The surface this nanobody covers on PTS cellobiose transporter subunit IIB, from Aerococcus, takes in a helix with exposed hydrophobic side chains, a neighboring strand and loop, a small basic patch and the tail of the chain. Every structure here is predicted, and every outcome is computed from those structures rather than measured.

Target sequence: MKKVLIVCAGGMSSSLVAKKATALFQTAGKAIEVNATSVYAGQKAIEDDQFDLYLVSPQTRMFFDQLAKFANRMHKPIAKIPPQAYVPLPRQTQMLADLIEVHLENR

Starting nanobody: QVQLVETGGGLVQPGGSLRLSCTASGFPFWIYAMNWVRQAPGKGLEWLSGISYLSDEISYADSVKGRFTISRDNAKNTLYLQMNSLQPDDTAVYFCARPRRALNGISRDGAYYWGQGTQVTVSS

Co-folded model of the target and the binder:
């Protein structure tokens, strides 16, 4: 099981984006789980090395450099989500899934 | 299969302009940073410019800064290089290059996938 964390501003839309992506992976038979959390809790999760991939939502992009310092120290990938992929609709969820898979396969 | 096809090269006089295009296929282009590199006759590869996948980070080698402009159209899977004020020293085969890994920013190091290239010749 690969674990992915979205660092976001919070709210129901971020949880829905994560839930839709997880459901898409489950339907595809892929062992990938996507969660969402706030910037503060996300930074702590990175410091504690809890996830395989970190993503930064469009609304929290200003924190990317800060979060990336921690992720890079733990040798874990971190990427920005473009706004076009941060919508809980089928095509946009597939875009997010593609972004996740490419970054999980990085070496 | 990763495929990159460069077009737009040709013969121009010093001071002239060319616009290079690179059409990508076989991978999700919009996820990758992209680069332009060149190889002059008898020389190694020279990195020229890079653009992040969000186009929010752009960088140029000192040799082309102010004269060349990199851009991309993710909807068309196409990378561009606008070259102005061309000089004889710009004569080279130009390649678009995708880094091996998807990165948030531009990387000048590491392995690339690259196309067949397009010849640019600047001569009187």
């Amino acid at each position: 099981m690969k674990k992915v964390l979205i660092v976001c501003a919070g709210g129901m839309s971020s949880s829905l984006v994560a839930k839709k992506a997880t459901a898409l992976f489950q339907t595809a038979g892929k062992a990938i789980e996507v969660n969402a959390t706030s910037v503060y809790a996300g930074q702590k999760a990175i410091e504690d090395d809890q996830f395989d991939l970190y993503l930064v939502s469009p609304q929290t992009r200003m924190f990317f450099d800060q979060l990336a310092k921690f992720a890079n120290r733990m040798h874990k990938p971190i990427a920005k989500i473009p706004p076009q992929a941060y919508v809980p609709l089928p095509r946009q969820t597939q875009m997010l899934a593609d972004l996740i898979e490419v970054h999980l396969e990085n070496r | 299969q990763v495929q990159l096809v460069e077009t737009g090269g040709g013969l121009v006089q010093p001071g002239g302009s060319l616009r290079l295009s690179c059409t990508a296929s076989g991978f999700p282009f919009w996820i990758y940073a992209m680069n332009w590199v060149r190889q002059a006759p008898g020389k190694g590869l020279e990195w020229l410019s890079g653009i992040s996948y969000l186009s929010d980070e752009i960088s140029y080698a000192d040799s082309v800064k102010g004269r060349f402009t990199i851009s991309r159209d993710n909807a068309k899977n196409t990378l561009y290089l606008q070259m102005n004020s061309l000089q004889p020293d710009d004569t080279a085969v130009y390649f678009c290059a995708r880094p091996r890994r998807a990165l948030n920013g531009i990387s000048r190091d590491g392995a690339y996938y690259w196309g067949q290239g397009t010849q640019v010749t600047v001569s009187s």

Numbering runs sequentially along each chain and follows no antibody scheme. At the start, the binder's CDR1 loop lays Trp30, Ile31 and Tyr32 against the helix. In CDR2, Tyr53, Leu54 and Asp56 gather around target Lys80, while CDR3 reaches the strand and the tail. Each trial applies its mutations to the running best, initially this starting nanobody.

Trial 1 makes W30M and N104V. Trp30 rests on target Pro82 and Met95, while Asn104 touches target Phe64 and Ala79 and hydrogen-bonds to the backbone of Ile78 and Lys80. The pair likely disfavors complex formation and is dropped. The variant cannot be placed reliably, but methionine lacks the broad indole face and valine has no side-chain hydrogen bonds to offer, so either could contribute.

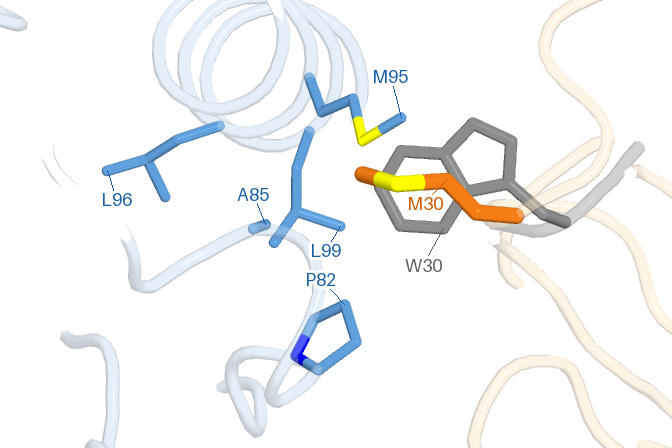
W30M near target Pro82, Met95 and Leu99, with the old side chain gray, the new one orange and target residues blue. These views use one predicted model apiece and draw its polar contacts as dashes; the text follows the consensus of the predictions, so the two can differ.

Trial 2 makes W30I and N104F, replacing the same ring on target Pro82 and Met95 and the same amide along the strand. Checked in silico, this looks like a downgrade. No dependable binding geometry emerges. Both replacements are hydrophobic, which suggests that hydrophobicity alone is insufficient at one or both positions.

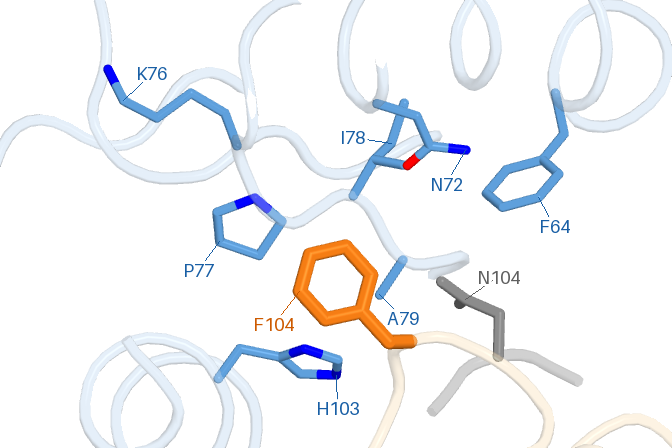
N104F among target Phe64, Ile78 and Ala79.

Trial 3 makes R100K, R101D, L103Q and S107G in CDR3. Of the old residues, only Arg101 has steady contacts, lying against target Asn106 and hydrogen-bonding to the backbone of Arg107. With these mutations applied, predicted binding goes up, and the variant becomes the running best.

Asp101 forms a salt bridge with target Arg107. Gln103 fits against target Pro77 and His103 and hydrogen-bonds to both that histidine and the Ile78 backbone. Binder Lys100 and Gly107 make no lasting contact. Meanwhile, Ala102 loses its backbone bond to target Asn106, and Asn104 lets go of target Phe64 and Ile78. The new polar interactions plausibly outweigh these losses, though no single mutation can be credited.

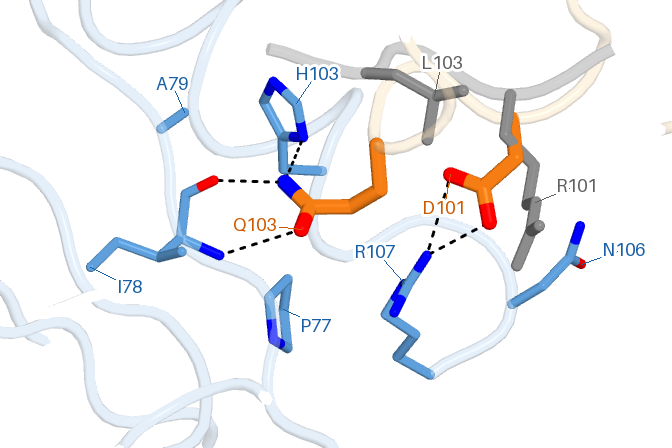
L103Q and R101D with target Pro77, Ile78, His103 and Arg107.

Trial 4 makes W30H, D101N, Q103T and I106L. Trp30 now covers target Leu99 as well as Pro82 and Met95, Asp101 and Gln103 hold the contacts just described, and binder Ile106 has no steady partner. The set is expected to weaken binding greatly. Its placement is uncertain, but a smaller ring, a lost charge and a shorter polar side chain could each take a toll.

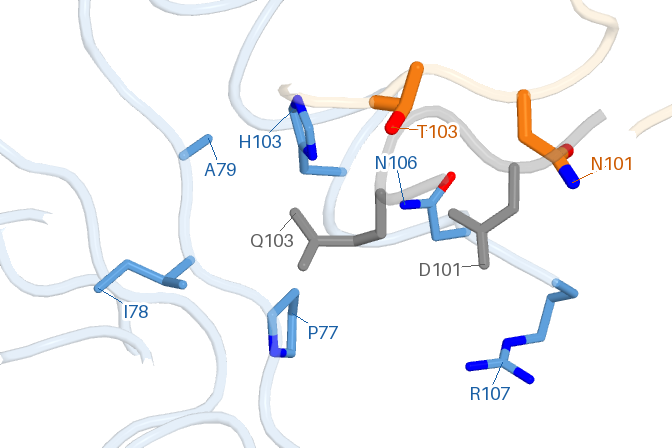
Q103T and D101N beside target Ile78, His103 and Arg107.

Trial 5 makes W30L, I31M, Y32L and A102E. Trp30 occupies its hydrophobic patch, Ile31 meets target Asp98, Leu99 and Val102, and Tyr32 leans on that valine. Binder Ala102 only grazes target Val102 and His103. If these go ahead, the running best is predicted to remain by far the better binder. The new contacts are unresolved; reshaping so much of CDR1 may spoil its fit to the helix.

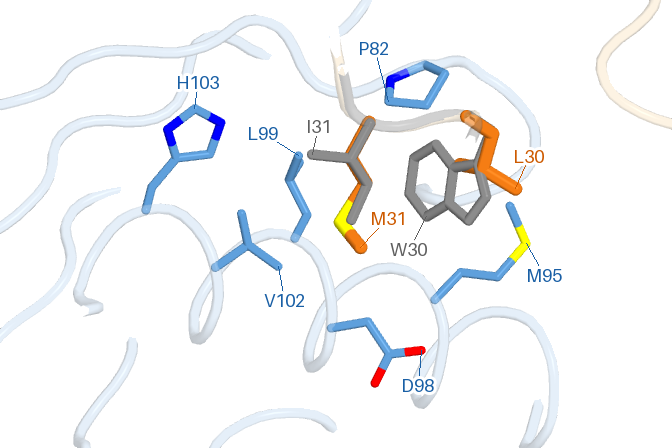
I31M and W30L, laid onto the earlier design's pose, near target Pro82, Met95, Leu99 and Val102.

Trial 6 makes I31L, Y32F, D56T and D101R. Ile31 and Tyr32 lie on the helix, while Asp56 and Asp101 pair with target Lys80 and Arg107, respectively. The combination likely disfavors complex formation strongly. There is no trustworthy model to inspect, but removing both carboxylates from a basic neighborhood is a plausible cost.

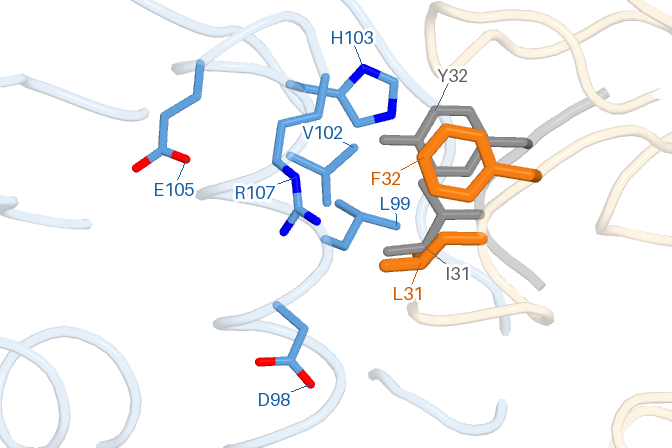
I31L and Y32F by target Asp98, Leu99 and Val102.

Trial 7 makes D101H and N104G. Asp101 bridges to target Arg107, and Asn104 by now has no steady contact. In silico this looks like an upgrade, and both mutations are carried forward.

His101 rests against target Asn106 and hydrogen-bonds to its backbone, while Gly104 has no regular partner. Binder Tyr32 now touches target Arg107 and bonds to its backbone, and binder Ala102 gains a main-chain hydrogen bond to that same backbone. The histidine, the flexible glycine or both may help the tail settle against the binder. A salt bridge can thus be worth giving up when the surrounding fit improves.

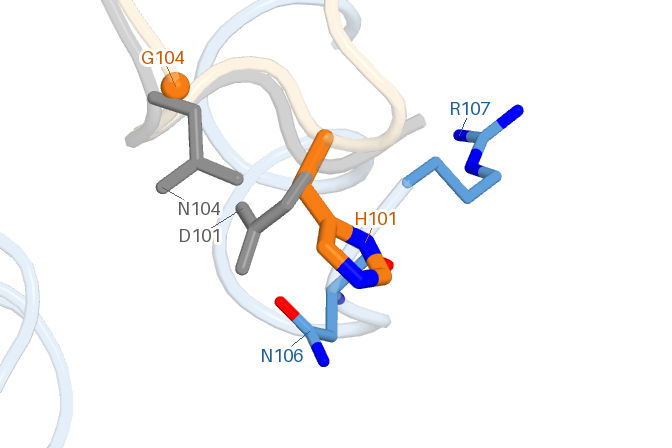
D101H and N104G with target Asn106 and Arg107.

Trial 8 makes R108L and A111L, at CDR3 positions with no persistent target contact. If they are applied, computed binding goes down, so neither is kept. The leucines do not engage the target either, and the contacts leave this result unexplained.

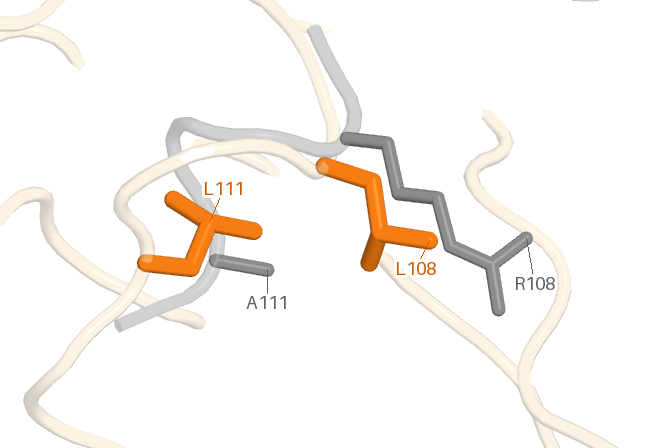
R108L and A111L, with no target residue close enough to draw.

Trial 9 makes A33S, H101N, Q103L and G104A. His101 holds target Asn106, and Gln103 links target Pro77, Ile78 and His103; Ala33 and Gly104 lack steady partners. These mutations are expected to weaken binding sharply. The variant finds no convincing position. Leucine cannot reproduce glutamine's side-chain hydrogen bonds, which is one possible cause among several.

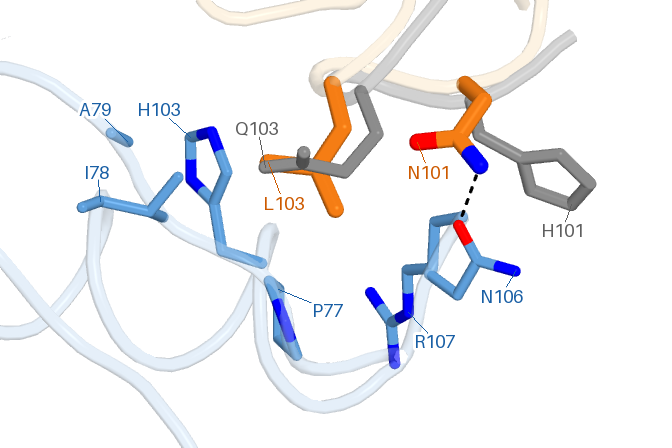
Q103L and H101N near target Pro77, Ile78, His103 and Asn106.

Trial 10 makes P28R, I31F, Y53H and L54P. Pro28 brushes target Val102, and Ile31 sits on target Leu99 and Val102. Tyr53 touches target Lys80 and bonds to its backbone, while Leu54 covers target Lys80 and Pro82. Should this go ahead, the running best is modelled as much the better binder. The complex is poorly defined; phenylalanine might crowd the helix, and proline might distort CDR2.

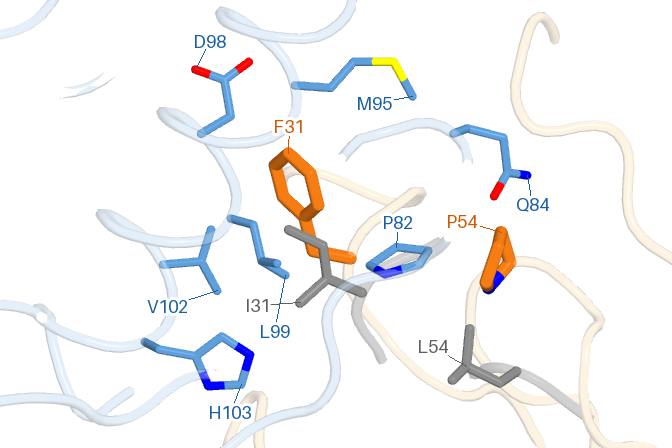
I31F and L54P with target Pro82, Leu99 and Val102.

Trial 11 makes W30R and Y32H. Trp30 spans target Pro82, Met95 and Leu99, and Tyr32 holds target Arg107. The pair likely disfavors complex formation by a wide margin. New contacts cannot be assigned, but a charged arginine seems ill suited to the nonpolar patch, and histidine may fall short of the tail that tyrosine reaches.

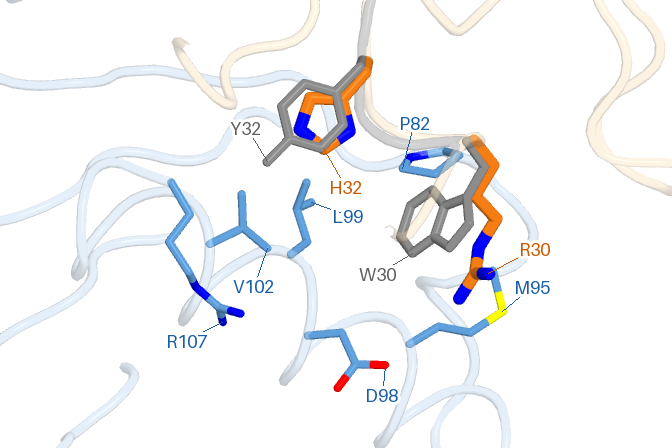
W30R and Y32H, laid onto the earlier design's pose, near target Pro82, Met95, Leu99 and Arg107.

Trial 12 makes A102T and Q103W. Binder Ala102 bonds backbone to backbone with target Arg107, and Gln103 bonds to target Ile78 and His103. Checked computationally, this looks like a major downgrade. No reliable arrangement is found. Added bulk at adjacent positions may not fit between strand and helix, and the glutamine amide is lost too.

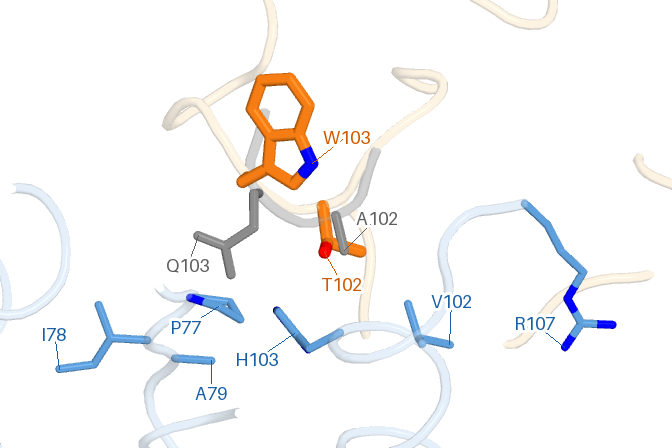
Q103W and A102T beside target Pro77, Ile78, His103 and Arg107.

Trial 13 makes A33S in CDR1 and Y112A in CDR3, where neither old residue consistently touches the target. With both applied, predicted binding goes up, and this becomes the running best. Ser33 and Ala112 make no steady contact either, so the contacts offer no explanation, though an effect on loop shape is possible. A33S also appears in the losing set of trial 9, a reminder that a group's outcome is no verdict on each member.

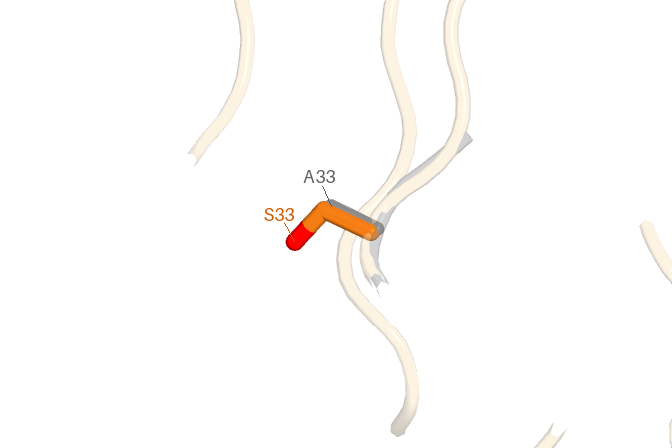
A33S, with no target residue near enough to show.

Trial 14 makes D56Q and H101W. Asp56 forms salt bridges with target Arg61 and Lys80, and His101 engages target Asn106. The mutations are expected to weaken binding substantially. With the geometry in doubt, the reasons are conjecture: glutamine lacks the complementary charge, and tryptophan may be too large beside the tail.

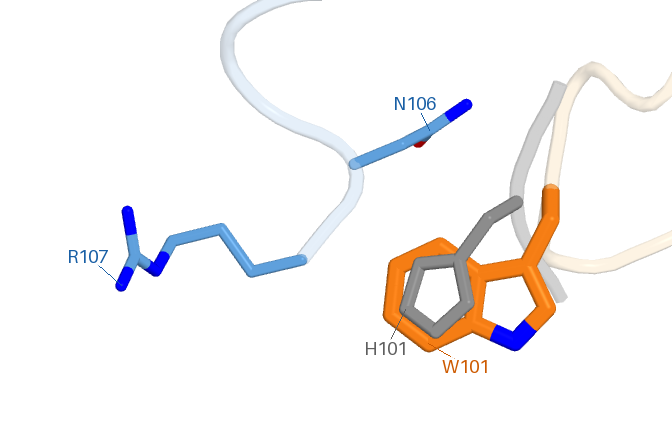
H101W next to target Asn106 and Arg107.

Trial 15 makes D56T and A102K. Asp56 holds the same salt bridges, and binder Ala102 pairs with the backbone of target Arg107. If these proceed, the running best is predicted to stay far ahead as a binder. The variant has no well-defined placement. It removes an acid near one basic site and adds a base near another, so electrostatics may work against it at both.

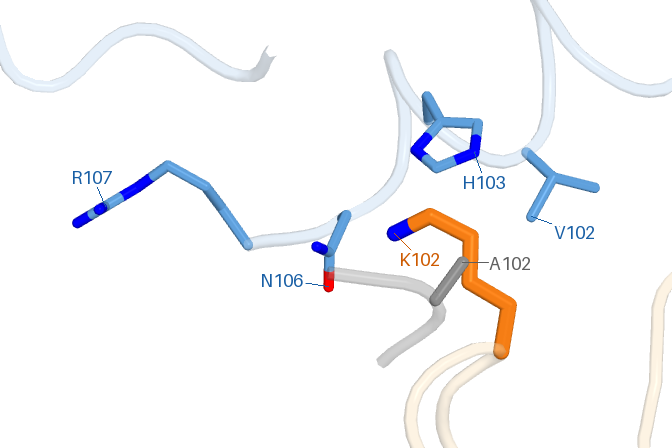
A102K among target Val102, His103, Asn106 and Arg107.

Trial 16 makes I31L and D56Q. Ile31 contacts target Leu99 and Val102, and Asp56 pairs with target Arg61 and Lys80. Together the mutations likely disfavor complex formation heavily.

Leu31 keeps only target Leu99, and Gln56 finds no steady partner. Binder Tyr53 loses its hold on target Lys80, and Trp30 comes off target Leu99. Binder Pro28 gains contact with target Asp98 and Val102, and binder Ala102 with that valine, apparently without compensating. The pattern suggests that the binder shifts as CDR2 releases, although the two mutations' shares cannot be separated.

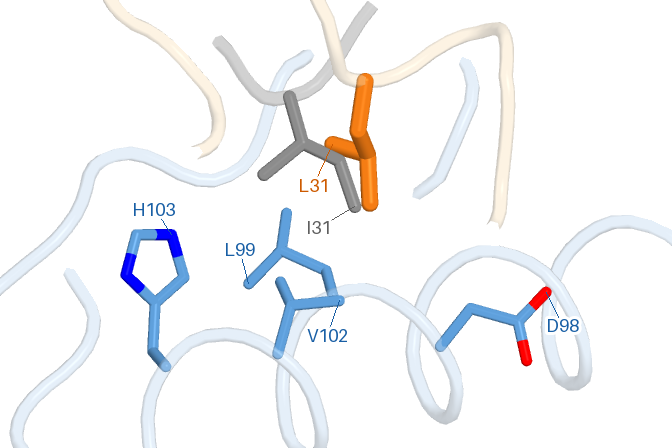
I31L against target Asp98, Leu99 and Val102.

Trial 17 makes P28Y and W30V. Pro28 just reaches target Val102, while Trp30 lies across target Pro82, Met95 and Leu99. In silico this looks like a steep downgrade. The pose is uncertain, but valine probably covers too little of the patch, and a nearby tyrosine does not appear to make up for it.

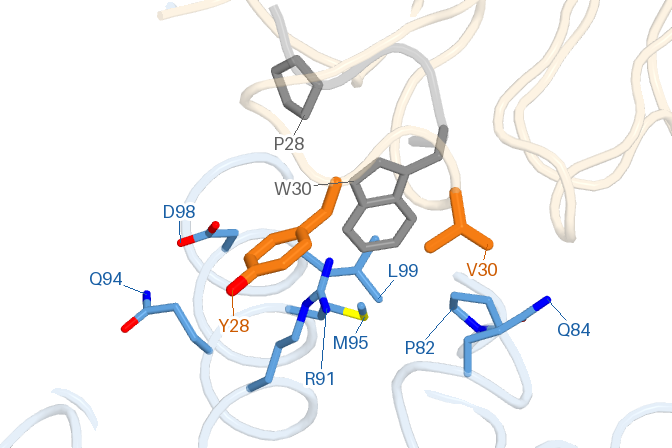
W30V and P28Y near target Pro82, Met95, Asp98 and Leu99.

Trial 18 makes W30Y and Y53Q. Trp30 sits on the same patch, and Tyr53 lies against target Lys80 and Pro82 while bonding to the lysine's backbone. If these are applied, modelled binding drops a long way. No clear complex results. Shrinking one aromatic side chain and removing another may strip the packing around target Pro82.

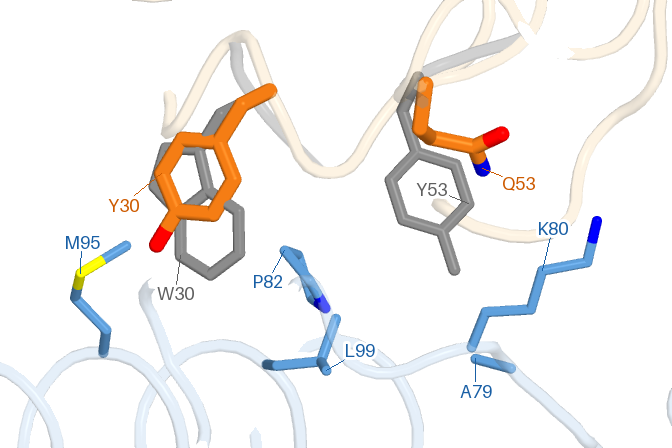
W30Y and Y53Q, laid onto the earlier design's pose, with target Lys80, Pro82, Met95 and Leu99.

Trial 19 makes Y53V and H101Y. Tyr53 and His101 each combine packing with a hydrogen bond to the target backbone, at Lys80 and Asn106 respectively. The pair is expected to weaken binding greatly. Val53 has no steady contact, and Tyr101 touches target Asn106 and Arg107 without the hydrogen bond. Extra packing at the tail seemingly cannot repay what the two positions lose.

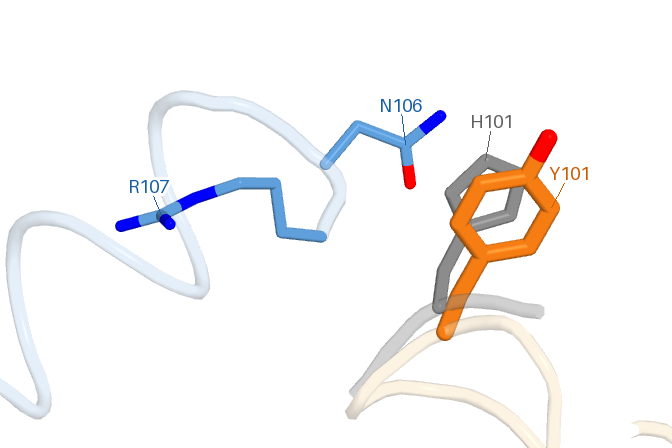
H101Y beside target Asn106 and Arg107.

The overall best is the design from trial 13, predicted to bind far better than the start and with a confidently modelled interface. Relative to the starting nanobody, it carries A33S, R100K, R101H, L103Q, N104G, S107G and Y112A.

Final sequence: QVQLVETGGGLVQPGGSLRLSCTASGFPFWIYSMNWVRQAPGKGLEWLSGISYLSDEISYADSVKGRFTISRDNAKNTLYLQMNSLQPDDTAVYFCARPKHAQGGIGRDGAAYWGQGTQVTVSS

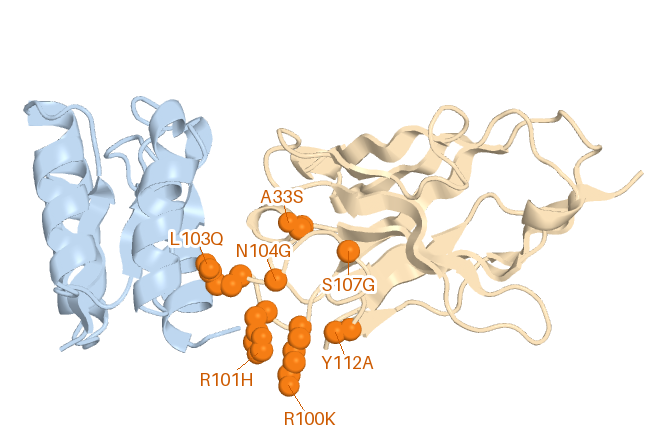
The whole final complex, with the target pale blue, the binder pale orange and side chains that differ from the start as orange spheres.

What this target wants must be inferred from groups of mutations, since none is tested alone. On the helix and the adjoining loop, the predictions favor closely fitted hydrophobic side chains: a broad Trp30 over target Pro82, Met95 and Leu99, and a branched Ile31 on target Leu99 and Val102. At the basic patch they favor an acidic Asp56 facing target Arg61 and Lys80, with Leu54 packed alongside and an aromatic Tyr53 that hydrogen-bonds to the lysine's backbone.

Between strand and helix, they favor the long, neutral amide of binder Gln103, which bonds to target Ile78 and His103. At the tail they favor hydrogen bonds to the backbone of target Asn106 and Arg107, supplied by binder His101, Tyr32 and a small Ala102, with a flexible Gly104 nearby.

The designs they disfavor are those that replace Trp30, Ile31 or Tyr53, neutralize Asp56, enlarge Ala102 or give up the Gln103 amide. Even conservative swaps appear among the losers, so the predictions favor keeping the contact residues of CDR1 and CDR2 intact while fitting CDR3 to the target's exposed backbone.